# Mutating a nanobody against a bacterial RelE/ParE toxin

A histidine sits on a helical stretch of our target, among acidic and greasy neighbors. It is a versatile residue for a binder to meet, with a flat ring to lean against and nitrogens that can give or take hydrogen bonds. The target is a bacterial RelE/ParE family toxin from a type II toxin-antitoxin system, and the binder is a 118-residue nanobody. All structures and binding effects here are predicted by computer, and none has been measured at the bench.

Target sequence: MSLPVRTTRESDEQIRQIDDWWRTNRPTAPDLFLHELTTAFEIIGDAPYIGRAYRRSPIPATRRFLLAACRYHVYYVPQTSDVIVLAVWHARRGAGPPLRVS

Starting nanobody: QVQLVESGGGLVQAGGSLRLSCAASGSISSINFMGWYRQAPGKERELVAAISIGLGTAYYADSVKGRFTISRDNAKNTVYLQMNSLKPEDTAVYYCAAKLYGERGKYWGQGTQVTVSS

Computed backbone of the complex, before any changes:
Amino acid sequence: MSLPVRTTRESDEQIRQIDDWWRTNRPTAPDLFLHELTTAFEIIGDAPYIGRAYRRSPIPATRRFLLAACRYHVYYVPQTSDVIVLAVWHARRGAGPPLRVS
Amino acid sequence: QVQLVESGGGLVQAGGSLRLSCAASGSISSINFMGWYRQAPGKERELVAAISIGLGTAYYADSVKGRFTISRDNAKNTVYLQMNSLKPEDTAVYYCAAKLYGERGKYWGQGTQVTVSS
């Protein structure tokens, strides 16, 4: 049914840094990033292939899920028994996140 | 503590449309998202569409993108699934679900049958 969603040390640190930044720099909606991220993790757990395939990743089967309100992408890999979140990264143009499997 | 009542299922010919409704009542202030799931005989229940209650963002399974639209009416605590261009493979029992913040699992409705004939 729903797969557990796990973060890596790297993606967890990215999440903390973005949340700290959001609370400081968007004081009228300080919880928006974490709220949207939490919702996304639930949806991804229920439907691991809902994100778009991200073919620029060195890691096969990487998918990308847009957090439309806060404008970040969640990069993740569905696996047999869980989903691994590799990175959370701003959706701006340019270089994507440095993707690695820990 | 959340009750979900679905309506709008039925029999329709391929290419037709149906609109499902799901009204939520009870302890609704903590709902994170609501969604529609479906289960065909012998298959696992699968997510069809979901909508974030706070943000209004909609999410869709690939199999229904461009054909189905999820929406909500905040005043009535109701979500809708507009199903267009229906295909026989859309035949299933459709369940409304609500996920609350801080709780494990989801609240489920009783389900409504959608049957698409060729």

Numbering runs sequentially along each chain, with no antibody scheme applied. In the starting model, the nanobody's binding loops, CDR1 to CDR3, lie along the target's helical residues from Leu32 to Asp46, including that histidine, His35. The framework joins in, with its Tyr37 hydrogen bonding to the target's Asp46 and its Leu47 resting against the target's Ala47.

A script chooses the mutations, all in the nanobody. Each mutant is built from the running best, initially the starting design, and compared with it.

## T57V

Predicted binding after T57V is on par with that of the running best. In CDR2, Thr57 only grazes the target's Glu36. Valine, similar in shape but without the hydroxyl, brushes Glu36 and Ala68 just as lightly. Little seems to depend on that hydroxyl, and threonine stays.

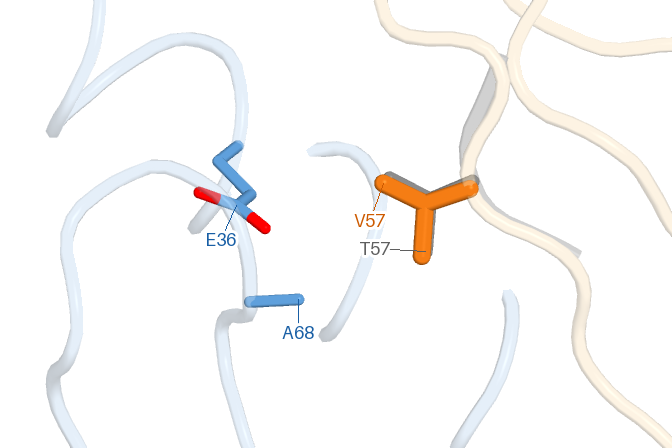
T57V beside Glu36 and Ala68, with the old side chain in gray, the new one in orange and target residues in blue. These views use one predicted model apiece and draw its polar contacts as dashes; some don't hold up in repeat predictions, and the text doesn't count them.

## K106Y

The K106Y mutant shows sharply reduced predicted binding. Lys106, in CDR3, forms a salt bridge with the target's Asp46, and with tyrosine there the model cannot place the nanobody reliably. Leaving the acid without a positive partner may be the problem, as may the bulky ring. The mutation is dropped.

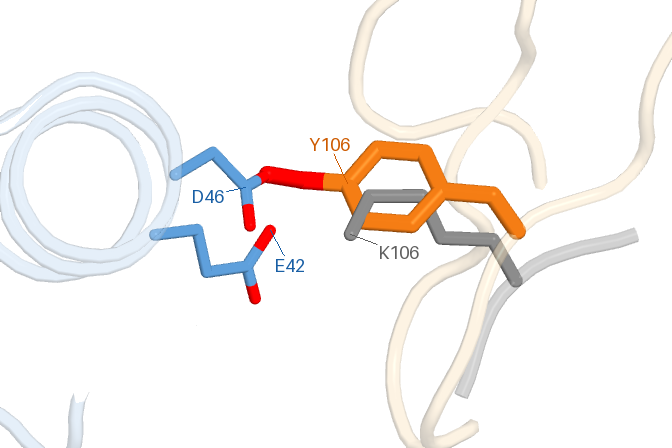
K106Y with the target's Glu42 and Asp46.

## N32M

From what the model says, N32M likely enhances binding. Asn32 in CDR1 hydrogen bonds to the target's Thr39, while methionine lies against that threonine, whose methyl group suits a nonpolar neighbor. The framework's Trp108 also gains contact with the target's Met1, so the benefit need not come from methionine's own packing. This mutant becomes the running best.

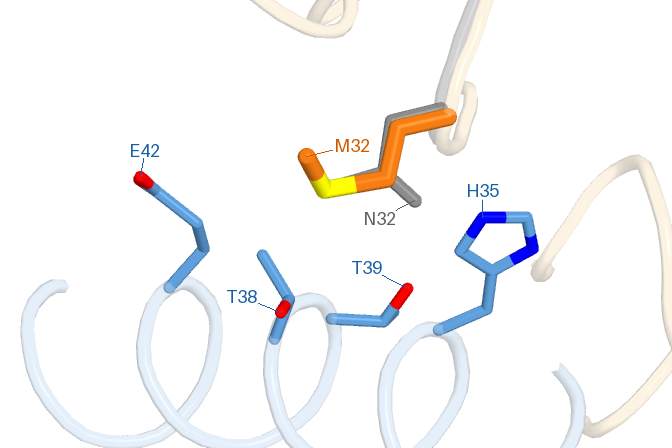
N32M among the target's His35, Thr38, Thr39 and Glu42.

## G54R

It would seem that G54R leaves predicted affinity higher. Gly54 in CDR2 has no lasting contact with the target. Arginine reaches Asp31, in a target loop, to form a salt bridge, and also lies against the target's His35. That histidine gains further company from the nanobody's Leu55 and a hydrogen bond from its Tyr101.

The framework's Arg45 and Trp108 let go of the target's Met1, but the new charge pair and the closer fit around the histidine plausibly outweigh this. G54R is carried forward with N32M.

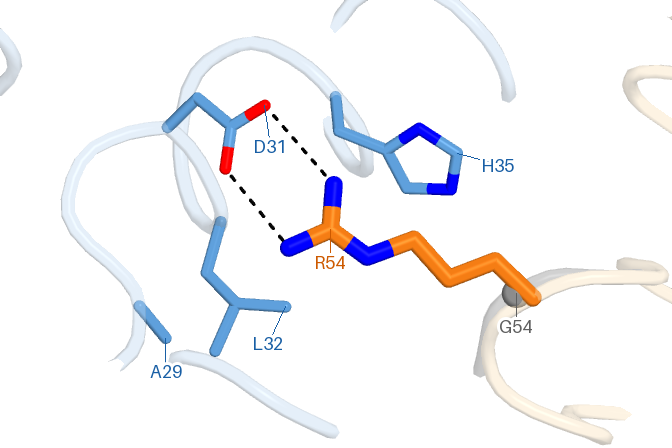
G54R near the target's Asp31, Leu32 and His35.

## K106N

Set against the running best, K106N is predicted to bind far worse. Short, neutral asparagine hardly reaches the target's Asp46, and the salt bridge disappears. Other packing goes too: the nanobody's Tyr37, Tyr59 and Lys99 lose their close fit against the target's Asp46, Thr39 and Glu42, respectively. With no charge stepping in at Asp46, the wider interface appears to loosen. Lysine stays.

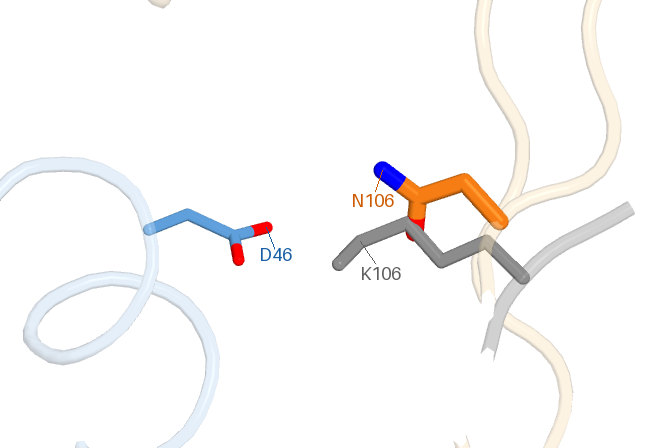
K106N beside the target's Asp46.

## M32N, F33N and Y59E

The mutant combining M32N, F33N and Y59E behaves as a badly compromised binder in the model, which finds no dependable pose for it. In the running best, CDR1's Met32 touches the target's Thr38 and Thr39, and its neighbor Phe33 covers the target's Glu42 and Ile43. CDR2's Tyr59 spans the target's Thr39, Ile43 and Phe65.

The replacements are polar, and one brings a negative charge to an already acidic surface. Lost hydrophobic cover is a reasonable explanation, though no single mutation can be blamed. None is kept.

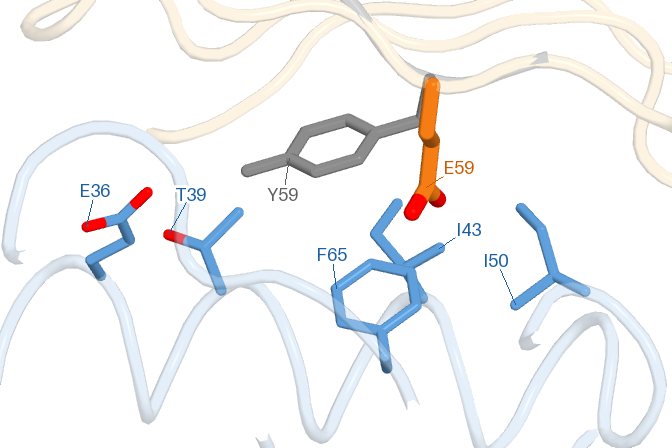
Y59E near the target's Glu36, Thr39, Ile43 and Phe65, with the mutant laid onto the earlier design's pose.

## G102N

Computed binding after G102N matches that of the running best. Neither glycine nor asparagine holds on to the target from this CDR3 position, so the added amide seems to have nothing to offer. Glycine remains.

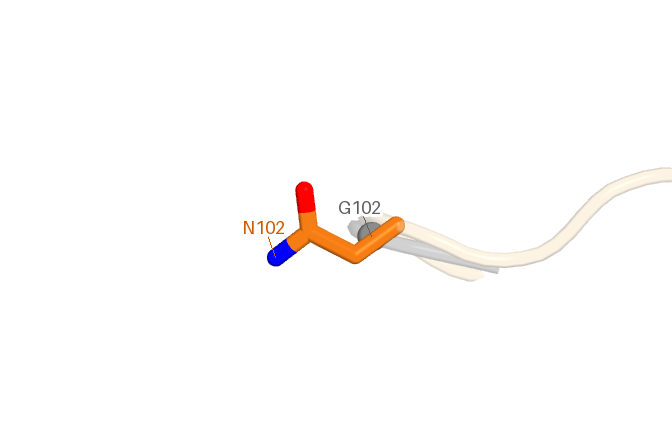
G102N, with no target residue close enough to draw.

## S29D

The S29D mutant shows essentially unchanged predicted binding. Ser29 in CDR1 makes no persistent contact, and neither does aspartate. The new charge is presumably too far from the target's acids to matter, and the mutation is left behind.

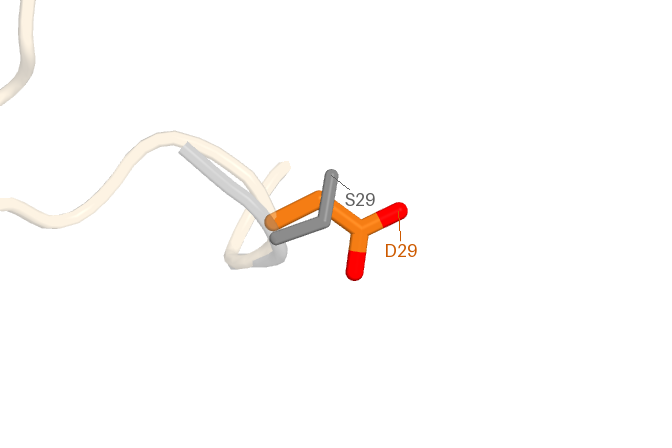
S29D, with no target residue within drawing range.

## Y59N

According to the model, Y59N likely diminishes binding. Tyrosine's ring stretches across the target's Thr39, Ile43 and Phe65, whereas asparagine reaches only Phe65, on a strand. The nanobody's Ala50 comes up against the target's Ile43, but its Phe33 loses that contact. A small amide looks like poor cover for this largely hydrophobic patch, so Tyr59 stays.

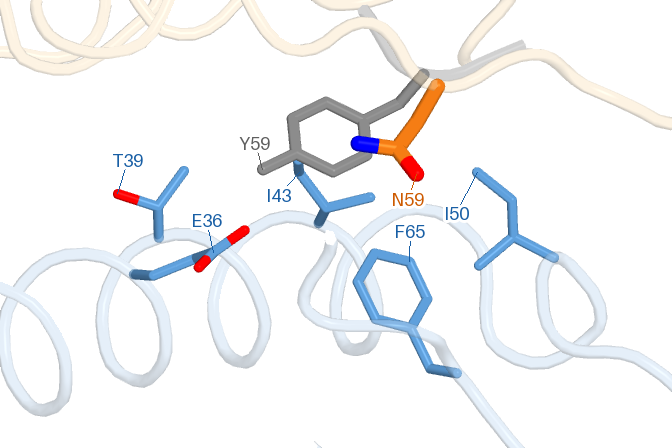
Y59N with the target's Thr39, Ile43, Ile50 and Phe65.

## K99I

It would seem that K99I leaves computed affinity much lower. Lys99 in CDR3 both lies along the target's Glu42 and forms a salt bridge with it. Isoleucine has neither the reach nor the charge, which may be why the model settles on no trustworthy complex. The running best stands.

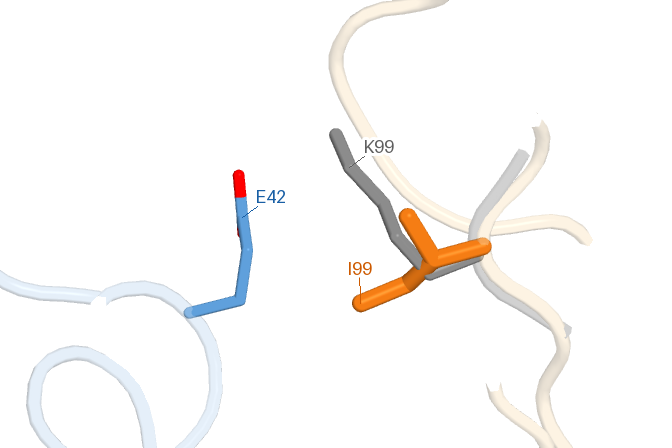
K99I near the target's Glu42, with the mutant laid onto the earlier design's pose.

## F33W

Compared with the running best, F33W is judged far worse in predicted binding. Phenylalanine sits against the target's Glu42 and Ile43, while tryptophan shifts to Thr39 and Glu42. The nanobody's Met32 and Tyr59 both lose their hold on the target's Thr39. The larger ring probably crowds its neighbors away from the helix, and it is not kept.

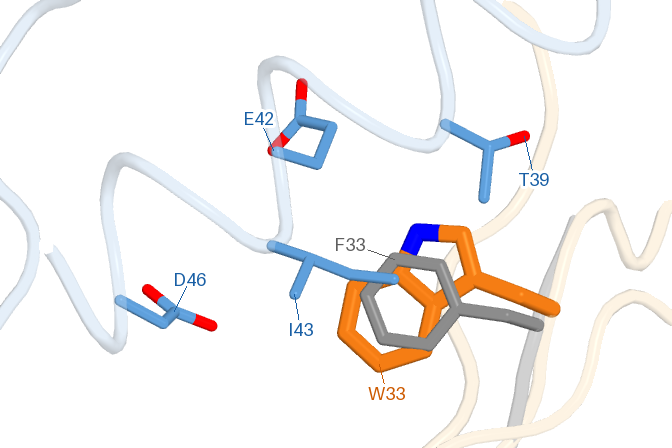
F33W among the target's Thr39, Glu42, Ile43 and Asp46.

## F33W, R54F and L55R

With F33W, R54F and L55R together, the nanobody behaves as a much weaker binder in the prediction. Trp33 again meets the target's Thr39 and Glu42, and Tyr59 again loses Thr39. Phe54 rests against the target's Leu32 and His35 but cannot form the salt bridge to Asp31. Where Leu55 touches the target's Leu32, His35 and Glu36, arginine touches Leu32 and Ala69.

New contacts from the nanobody's Leu47 and Ala50, to the target's Asp46 and Ile43 respectively, do not rescue it. Since F33W alone carries a large predicted penalty, the effect of the CDR2 mutations is unclear. The set is discarded.

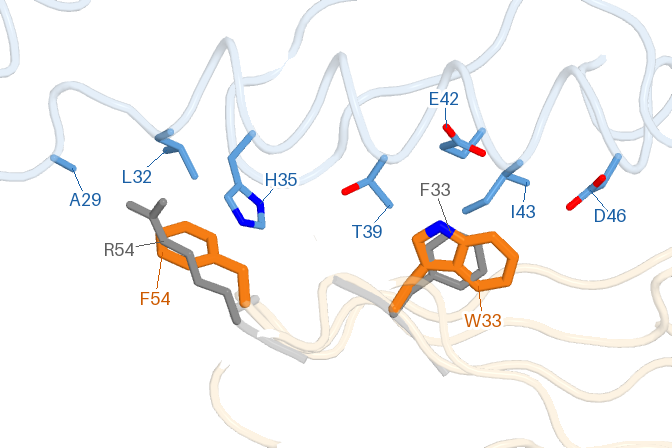
F33W and R54F with the target's Leu32, His35, Thr39, Glu42 and Ile43.

## Y59R

Modelled binding after Y59R is far worse than that of the running best, and no convincing pose emerges. Positive charge might look attractive on an acidic target, but Tyr59 faces the target's Thr39, Ile43 and Phe65, which offer no countercharge. As with asparagine, the likely trouble is a polar group replacing a ring on a greasy patch. Tyrosine is retained.

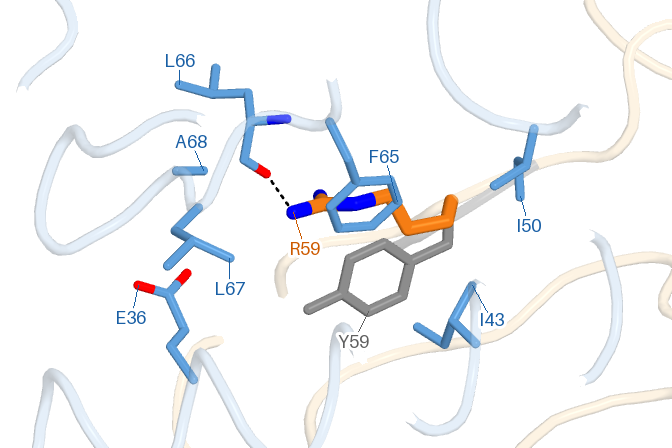
Y59R near the target's Glu36, Ile43, Ile50 and Phe65.

## F33I, S52D and A58P

The mutant carrying F33I, S52D and A58P shows improved predicted binding. In CDR2, Ser52 only skims the target's His35, but aspartate nestles against His35 and Thr39 and hydrogen bonds to both. A carboxylate is a natural acceptor for these side chains. Ile33 contacts the target's Thr39 and Glu42, giving up phenylalanine's contact with Ile43. Position 58 stays off the target, though proline could stiffen CDR2.

Isoleucine touches the same residues as tryptophan did, yet without dislodging its neighbors, perhaps because it is smaller. The new hydrogen bonds are a tempting explanation for the gain, but the credit belongs to the set, which is carried forward whole.

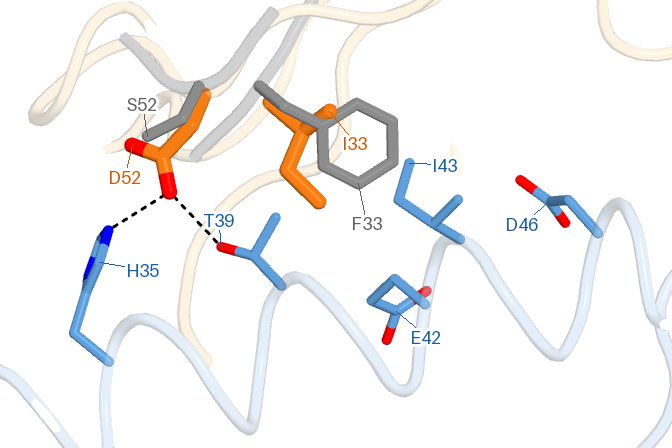
F33I and S52D with the target's His35, Thr39, Glu42 and Ile43.

## L55A, Y59F and K99R

Going by the model, the combination of L55A, Y59F and K99R likely weakens binding. Phe59 preserves tyrosine's contacts with the target's Thr39, Ile43 and Phe65, and Arg99 keeps both the packing and the salt bridge at the target's Glu42. Ile33 even gains the target's Ile43. Ala55, however, falls short of the target's Leu32, His35 and Glu36, all within leucine's reach. That makes L55A the main suspect, although it is not tested alone. The running best is unchanged.

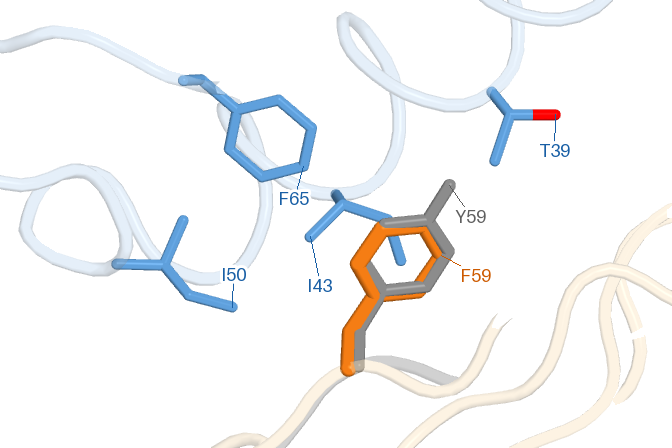
Y59F with the target's Thr39, Ile43, Ile50 and Phe65.

## M32S

It would seem that M32S leaves predicted affinity about where it was. Serine gives up methionine's contacts with the target's Thr38 and Thr39 and makes no stable ones of its own. The contacts do not explain why this costs so little. Perhaps the earlier gain came from removing asparagine, or perhaps Ile33 and Asp52 now cover the target's Thr39 well enough. Methionine stays.

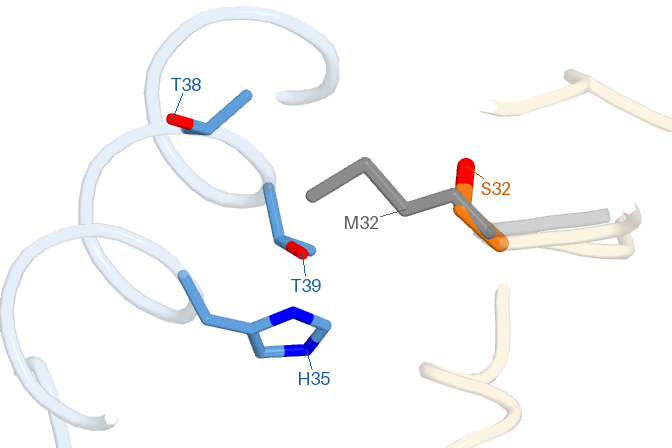
M32S near the target's His35, Thr38 and Thr39.

## K106T

Weighed against the running best, K106T is judged roughly equivalent in predicted binding. Thr106 loses the salt bridge and has no regular contact with the target, but the nanobody's Lys99 now pairs with the target's Asp46. No such substitute appears with tyrosine or asparagine, which were tried in earlier designs. This suggests that the acid needs a positive partner, and that the partner need not be residue 106. The mutation is not adopted.

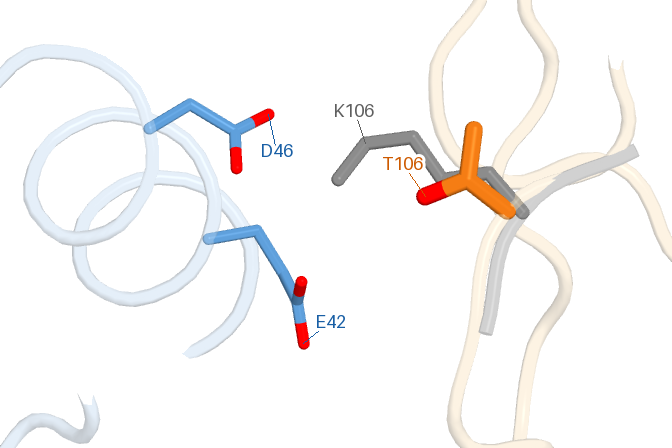
K106T with the target's Glu42 and Asp46.

## The final design

The best design overall carries N32M, F33I, S52D, G54R and A58P. It is predicted to bind far better than the starting nanobody, and its interface is modelled with confidence.

Final nanobody: QVQLVESGGGLVQAGGSLRLSCAASGSISSIMIMGWYRQAPGKERELVAAIDIRLGTPYYADSVKGRFTISRDNAKNTVYLQMNSLKPEDTAVYYCAAKLYGERGKYWGQGTQVTVSS

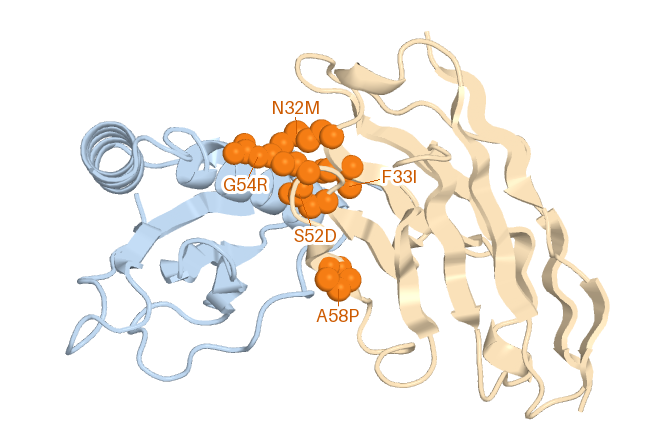
The final complex, with the target in pale blue, the nanobody in pale orange and the side chains that differ from the start as orange spheres.

## What this target wants from a binder

The predictions favor positive charges aimed at particular target acids: Arg54 at Asp31, Lys99 at Glu42 and Lys106 at Asp46, where the framework's Tyr37 adds a hydrogen bond. Arginine can preserve the contacts at position 99, and Lys99 can sometimes cover for Lys106.

Between those charges, the models prefer a close fit. Nanobody position 59 wants an aromatic ring over the target's Ile43 and Phe65, and position 33 a hydrophobic side chain smaller than tryptophan. With less certainty, since the evidence comes from combined mutations, they favor leucine at 55 and aspartate at 52 around the target's His35. Position 32 takes methionine or, in the final design, serine, while the swaps tried at 29, 57 and 102 make little difference.

What the predictions advise against is leaving the target's Glu42 or Asp46 without a countercharge, crowding its helix from position 33, or putting a small polar or charged side chain on the hydrophobic patch beneath Tyr59.